User: The target is an ABC transporter substrate-binding protein from the Acinetobacter calcoaceticus/baumannii complex.

Target sequence: AWESAICVNKVELEKRKLPIPKTWEVLTNPNYKNLIVMPNPASSGTGYLDVTAWMQIWGEKQAWDYMQALDQNISQYPHSGSKPCKRAAQGEIPIGISFGYPA

Starting nanobody, numbered sequentially along the chain: EVQLAESGGGLVEPGGSLRLSCAASGRISSIYIMGWGRQAPGKQRELVATIDTDGDINYVDSVKGRFTISRDNAKNTVYLQMNSLKPEDTAVYYCNALTDRSPTRFTESWGQGTQVTVSS

Predicted starting complex, target first:
Amino acid sequence: AWESAICVNKVELEKRKLPIPKTWEVLTNPNYKNLIVMPNPASSGTGYLDVTAWMQIWGEKQAWDYMQALDQNISQYPHSGSKPCKRAAQGEIPIGISFGYPA
Amino acid sequence: EVQLAESGGGLVEPGGSLRLSCAASGRISSIYIMGWGRQAPGKQRELVATIDTDGDINYVDSVKGRFTISRDNAKNTVYLQMNSLKPEDTAVYYCNALTDRSPTRFTESWGQGTQVTVSS
């Protein structure tokens, strides 16, 4: 089974007057520029699983198009799969991506 | 270029075990993630397990507790120990390796696959 992959800090989003993202697609909105942290898909198994899950949902081309758009909003690509959600919880950034694949 | 050679597939009864092996050769210093995927008849290939250069491991939920991925650096080989096998584990199992560090662009290398059949 797959789990939700978007971790949000609601206080940090509210401070910036930004909506809580409810879908993957809205994370490419430029209003989130530099506000998202994601595990590096090429060096973290968690990040790799995220991209492969998007490939299963949308197909390979669309998943890479999505990843290129999302890249514009990513501030860091840590190697660790647990750091993005930890940083969001700690208030360092408002949005972290973790392992998730909608069932 | 990275070349991947799988072995260890076969026919096994439910509840049984198999150990798959994948030997990597070529430009192996550029590999950052290795793993196993599988493709059952009529389904898309899916990742099963990954291991990265720091030894961090991920499994999909359907195999957690039953499958174990491991690595032998001296042989440049990864293994998939599959225990408590079920008929739904029947698939062609493929080894893979990722060789590009770019987060928006990586190259997957896949082996030729090894058949695992779990049947009474």
């Amino acid at each position: 089974a797959w789990e939700s992959a978007i971790c949000v800090n609601k206080v940090e989003l509210e401070k910036r007057k930004l909506p809580i993202p409810k879908t993957w697609e809205v994370l490419t909105n430029p209003n989130y520029k530099n506000l998202i942290v994601m595990p590096n898909p090429a060096s973290s198994g968690t990040g790799y699983l995220d991209v492969t899950a998007w490939m299963q949902i949308w197909g390979e081309k669309q998943a890479w198009d999505y990843m290129q758009a999302l890249d514009q909003n990513i501030s860091q690509y840590p190697h660790s799969g647990s750091k993005p959600c930890k940083r969001a919880a700690q208030g360092e950034i408002p949005i972290g991506i973790s392992f998730g694949y909608p069932a | 270029e990275v070349q991947l050679a799988e072995s260890g597939g076969g026919l096994v009864e439910p509840g049984g075990s198999l150990r798959l092996s994948c030997a990597a050769s070529g430009r192996i210093s550029s590999i950052y993630i290795m793993g196993w995927g599988r493709q059952a008849p009529g389904k898309q290939r899916e990742l099963v397990a990954t291991i990265d250069t720091d030894g961090d491991i991920n499994y999909v939920d359907s195999v957690k507790g039953r499958f174990t991925i491991s690595r032998d650096n001296a042989k440049n080989t990864v293994y998939l120990q599959m225990n408590s096998l079920k008929p739904e584990d029947t698939a062609v199992y493929y080894c893979n390796a990722l060789t590009d560090r770019s987060p928006t662009r990586f190259t997957e290398s896949w082996g030729q696959g090894t058949q695992v059949t779990v049947s009474s």

All structures and binding outcomes here are computed predictions, not laboratory measurements.

What does T104S in the binder's CDR3 do?

Reply: Predicted affinity falls. In the baseline, the best design so far, Thr104 rests against the target's Met67 and Asp71. The variant has no reliable pose, but serine lacks threonine's methyl group, so lost packing is a plausible cause.

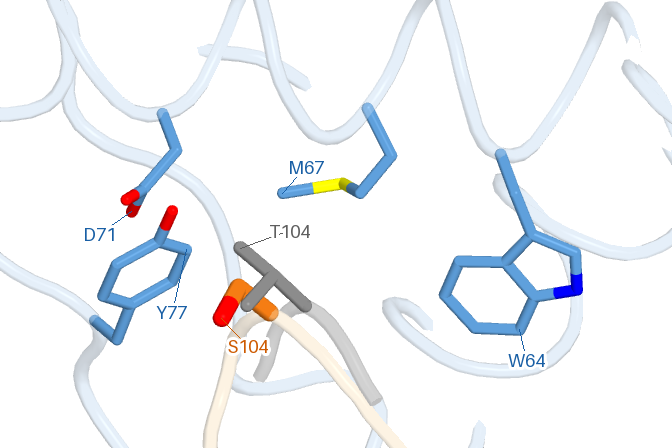
T104S near target Met67, Asp71 and Tyr77, with the old side chain gray, the new one orange and target residues blue. In every panel, a dashed line is a polar contact in that particular model; the text counts only contacts that most of the models share.

User: What about N58Y in CDR2?

Reply: It lowers predicted affinity. The binder's Asn58 lies against target Leu49, where a much larger aromatic ring may not fit. That is an inference, since the variant cannot be placed with confidence.

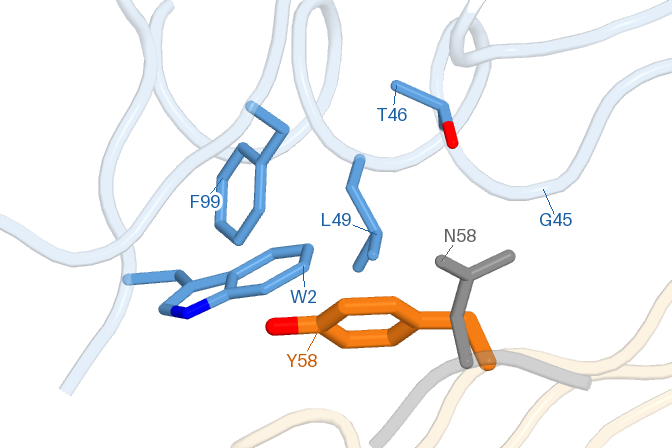
N58Y with target Trp2, Thr46 and Leu49.

User: And I33W in CDR1 together with R101M in CDR3?

Reply: Predicted affinity falls for the pair. The binder's Ile33 nestles against target Ala42, Ser43, Ser44 and Tyr48, while its Arg101 only grazes target Asn40 and Ala42. Tryptophan might crowd the isoleucine's site, but the new pose is uncertain and neither mutation is tested alone.

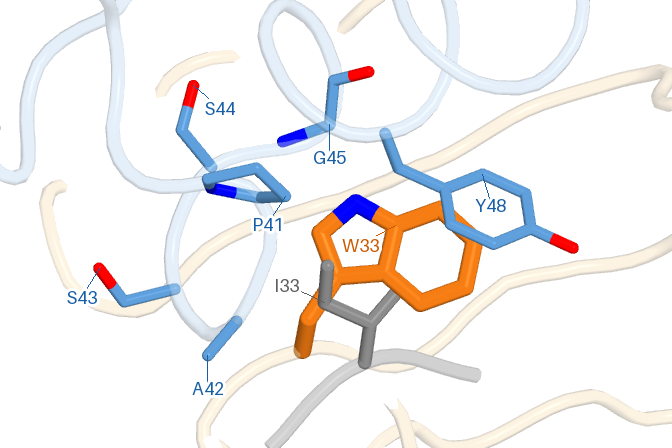
I33W with target Ala42, Ser43, Ser44 and Tyr48.

User: How do N96Q and F106S, both in CDR3, fare?

Reply: Together they reduce predicted affinity. The binder's Asn96 hydrogen-bonds to target Tyr48, and its Phe106 sits among target Pro41, Ala42, Tyr48, Val51 and Trp64. The longer glutamine could misalign that bond, and serine could leave the largely hydrophobic patch unfilled. No dependable pose emerges, and either mutation may be responsible.

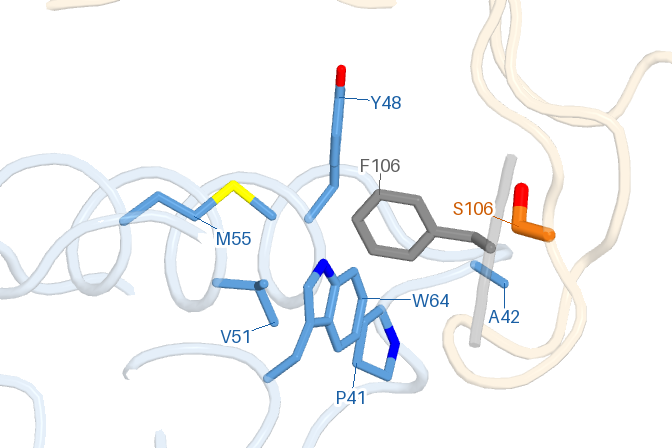
F106S laid onto the baseline pose, with target Pro41, Tyr48, Val51 and Trp64.

User: What happens with D52Y in CDR2?

Reply: Predicted affinity drops. The binder's Asp52 lightly brushes target Ser43, Ser44, Gly45 and His79. Tyrosine's contacts are unresolved, but a stretch of small residues offering backbone groups may suit a short polar side chain better than a ring.

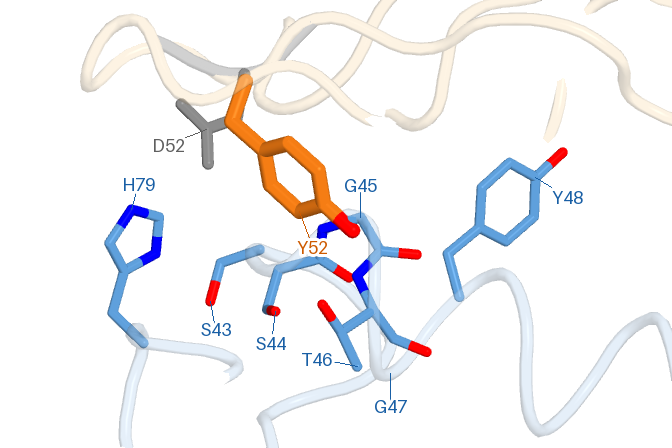
D52Y overlaid on the baseline pose, with target Ser43, Ser44, Gly45 and His79.

User: And L98H in CDR3?

Reply: This variant's predicted affinity falls. The binder's Leu98 presses against target Tyr48. Histidine is more polar and may cover that ring less well than an aliphatic side chain, though there is no trustworthy pose to confirm it.

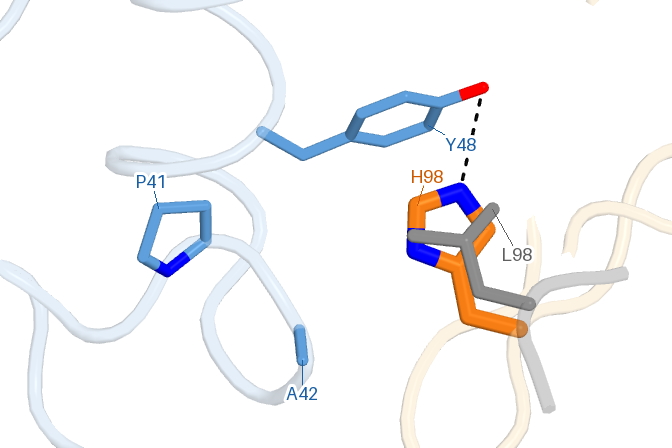
L98H with target Pro41, Ala42 and Tyr48.

User: What about combining T50A in CDR2 with F106H?

Reply: Predicted affinity goes down. The binder's Thr50 and Phe106 both touch target Tyr48. Alanine shortens one side chain, while histidine puts a smaller, more polar ring into the other's hydrophobic site. The variant's placement is unclear, and the two effects cannot be separated.

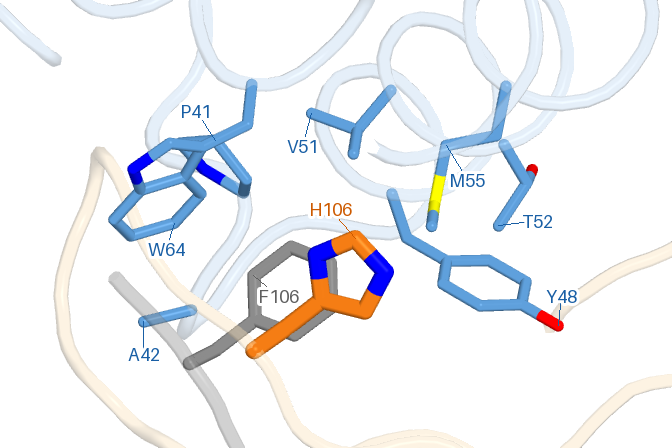
F106H with target Pro41, Tyr48, Val51 and Trp64.

User: What does F106R do by itself?

Reply: It lowers predicted affinity, leaving no convincing pose. Arginine brings a charged, flexible chain to where the phenyl ring meets target Pro41, Val51 and Trp64. All the replacements tried here are consistent with a preference for a nonpolar ring.

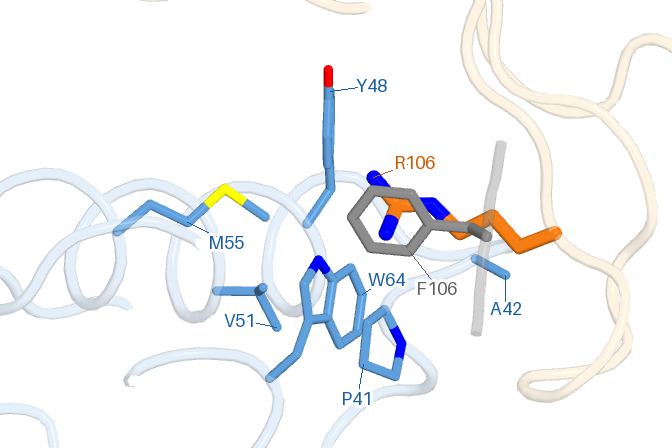
F106R laid onto the baseline pose, with target Pro41, Val51, Met55 and Trp64.

User: And T50S alone?

Reply: Predicted affinity falls, so the starting design remains the baseline. Serine keeps the hydroxyl of binder Thr50 but drops its methyl, suggesting that this carbon helps it fit against target Tyr48. Serine's own contacts cannot be read reliably.

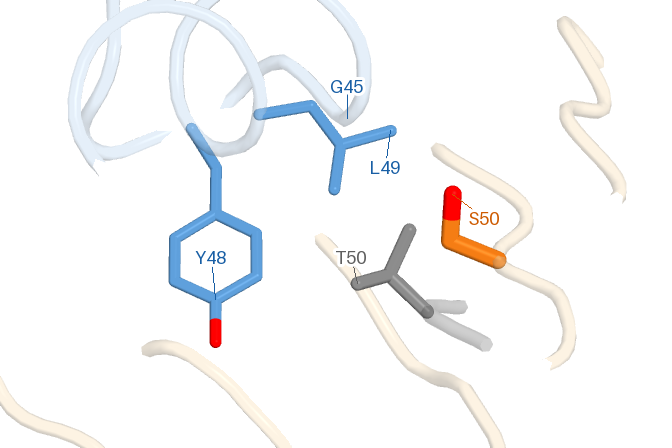
T50S with target Gly45, Tyr48 and Leu49.

User: How about Y32R in CDR1 with D100P in CDR3?

Reply: Predicted affinity rises, and both mutations enter the baseline. Their direct contacts hardly change: arginine meets target Ser43 as tyrosine does, and proline, like aspartate, only skims target Ala42.

The differences lie nearby. The binder's Pro103 gains a backbone hydrogen bond to target Asn40 and leaves target Tyr77. Binder Thr104 trades target Asp71 for Tyr77, and binder Ile33 loses target Ala42. Proline restricts the backbone and may settle CDR3 into a more suitable shape, but neither mutation can be credited alone.

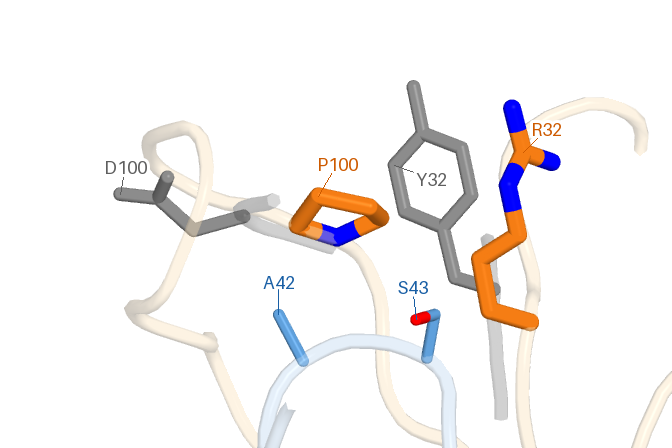
Y32R and D100P with target Ala42 and Ser43.

User: What does T104I do on that baseline?

Reply: It raises predicted affinity and is carried forward. The binder's Thr104 touches target Tyr77, and isoleucine keeps that contact while also reaching target Pro41. Extra hydrocarbon probably suits these two rings, which agrees with the earlier decline when serine removes a methyl here.

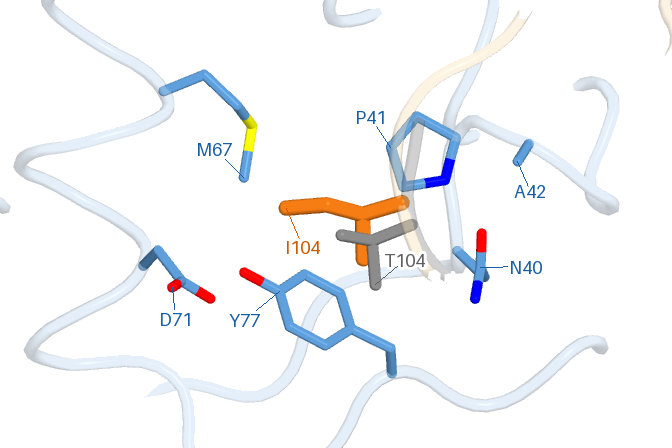
T104I with target Pro41, Met67, Asp71 and Tyr77.

User: And D54E in CDR2?

Reply: Predicted affinity rises, so Glu54 joins the baseline. Aspartate scarcely reaches target His79, whereas glutamate, with the same charge and one more carbon, lies against it. The binder's Asp52 and Asp56 also gain hydrogen bonds to the backbones of target Gly45 and Gly81, respectively. The added reach may help seat the whole loop.

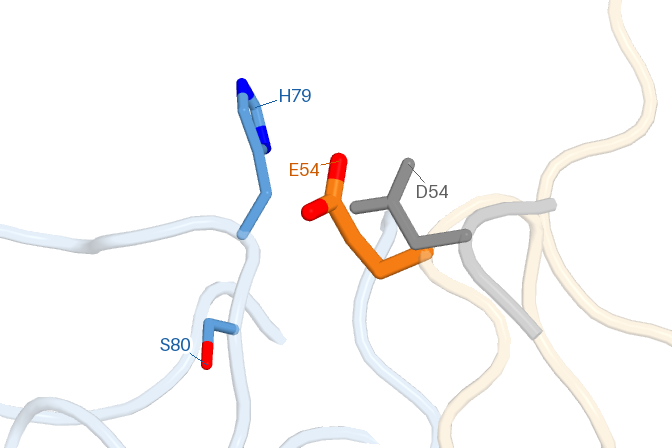
D54E with target His79 and Ser80.

User: What about L98W with P103F, both in CDR3?

Reply: Predicted affinity falls sharply. In the baseline, binder Leu98 contacts target Tyr48, and binder Pro103 makes its backbone bond to target Asn40. Tryptophan could overcrowd the first site, and losing proline could reshape the loop at the second. With two mutations and no credible pose, the cause stays open.

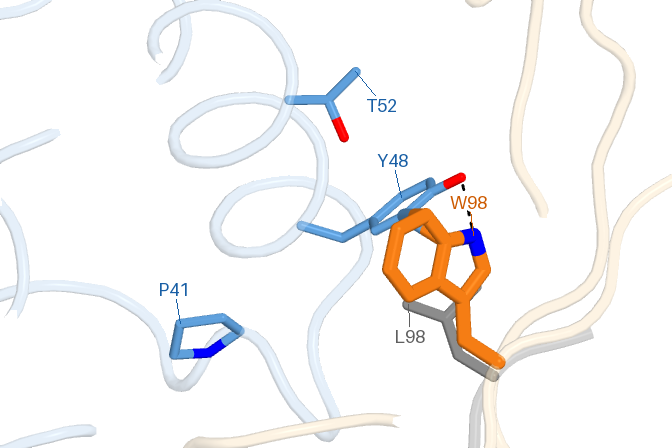
L98W with target Pro41, Tyr48 and Thr52.

User: How does R32S in CDR1 fare?

Reply: Predicted affinity falls, so the binder keeps Arg32. Serine preserves the contact with target Ser43 and even adds a hydrogen bond to the backbone of target Ala42. However, binder Ile33 loses target Gly45, and binder Asp52 and Asp56 lose their bonds to the target backbone. Those losses appear to outweigh the local gain.

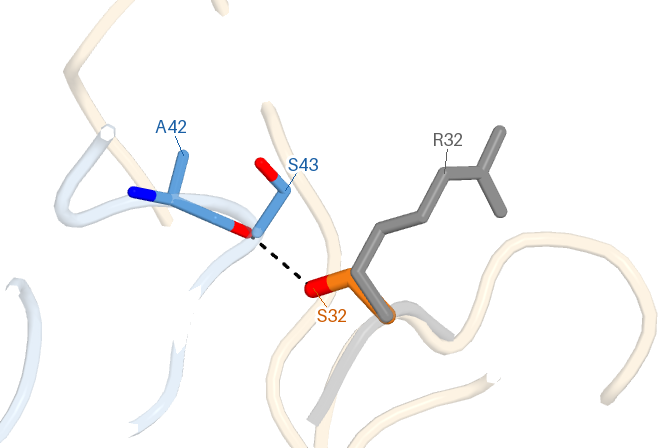
R32S with target Ala42 and Ser43.

User: What happens with D52A?

Reply: There is a large fall in predicted affinity. The binder's Asp52 hydrogen-bonds to the backbone of target Gly45, while alanine's side chain cannot, and only brushes target Ser43 and Gly45. Binder Ile33 also loses Gly45. A new bond from binder Asp56 to target Ser44 and a contact between binder Val60 and target Trp2 do not compensate. Taken with D52Y, this suggests the site needs a compact hydrogen-bond acceptor.

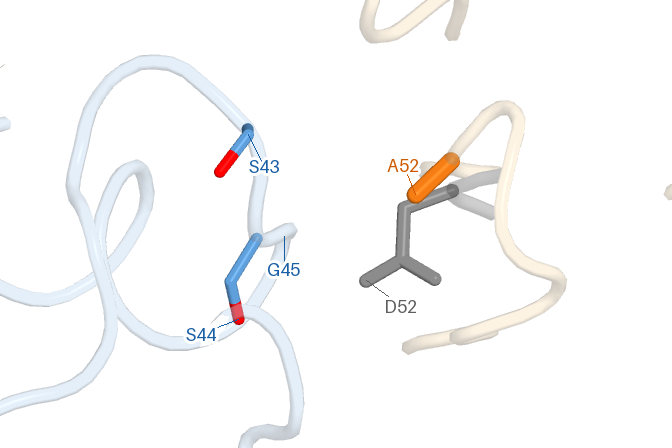
D52A with target Ser43, Ser44 and Gly45.

User: And L98V?

Reply: Predicted affinity rises, and the variant becomes the baseline. Valine sits against target Tyr48, as leucine does. Elsewhere, binder Phe106 gains target Met55, and binder Asp61 loses target Tyr101. A smaller aliphatic residue may let CDR3 settle more snugly, which also fits the declines with histidine and the tryptophan-containing pair.

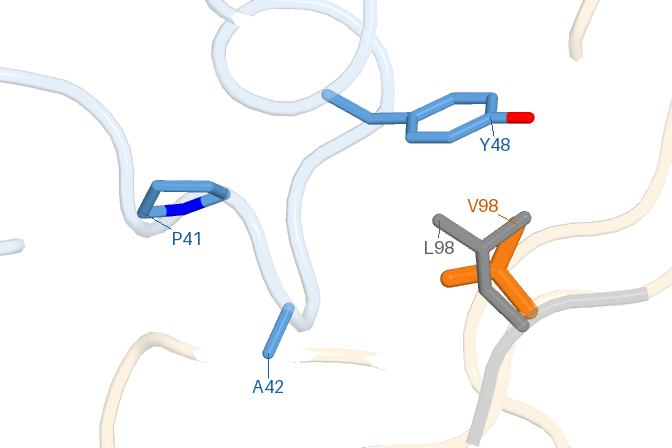
L98V with target Pro41, Ala42 and Tyr48.

User: Which design comes out best overall?

Reply: The one carrying Y32R, D54E, L98V, D100P and T104I, whose predicted affinity is far above that of the starting nanobody and whose interface is modelled with confidence.

Final sequence: EVQLAESGGGLVEPGGSLRLSCAASGRISSIRIMGWGRQAPGKQRELVATIDTEGDINYVDSVKGRFTISRDNAKNTVYLQMNSLKPEDTAVYYCNAVTPRSPIRFTESWGQGTQVTVSS

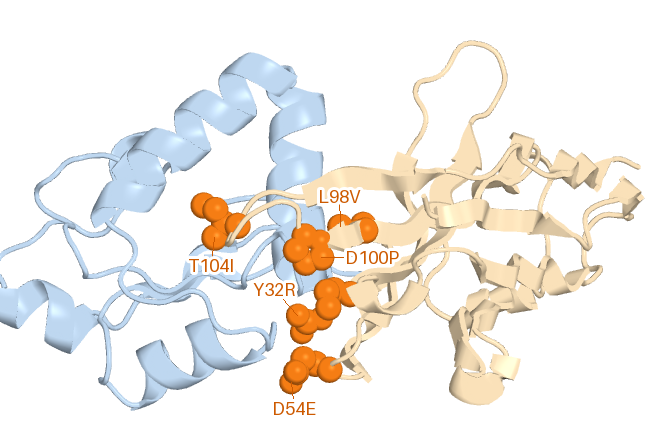
The whole final complex, with the target pale blue, the binder pale orange and side chains that differ from the start as orange spheres.

User: What does this target want from a binder?

Reply: The predictions favor surrounding Tyr48 on the target's helix. The binder's Ile33, Leu47, Thr50, Val98 and Phe106 supply packing, while its Asn96 and Glu108 supply hydrogen bonds. Among the binder residues tried, threonine does best at position 50, a compact aliphatic side chain at 98, and a nonpolar ring at 106, facing target Val51, Met55 and Trp64.

Around that core, they favor a hydrophobic side chain at binder position 104, against target Pro41 and Tyr77, and acidic CDR2 residues of suitable length: Asp52 and Asp56 for the target backbone, and Glu54 for target His79. The binder's Arg32 and Pro100 are favored as a pair, with arginine preferred to serine.

They disfavor polar or charged replacements at binder positions 98 and 106, tyrosine at 52 or 58, alanine at 52, and trimming 50 or 104 to serine. Tryptophan at 33 or 98 is also suspect, although each appears only alongside another mutation.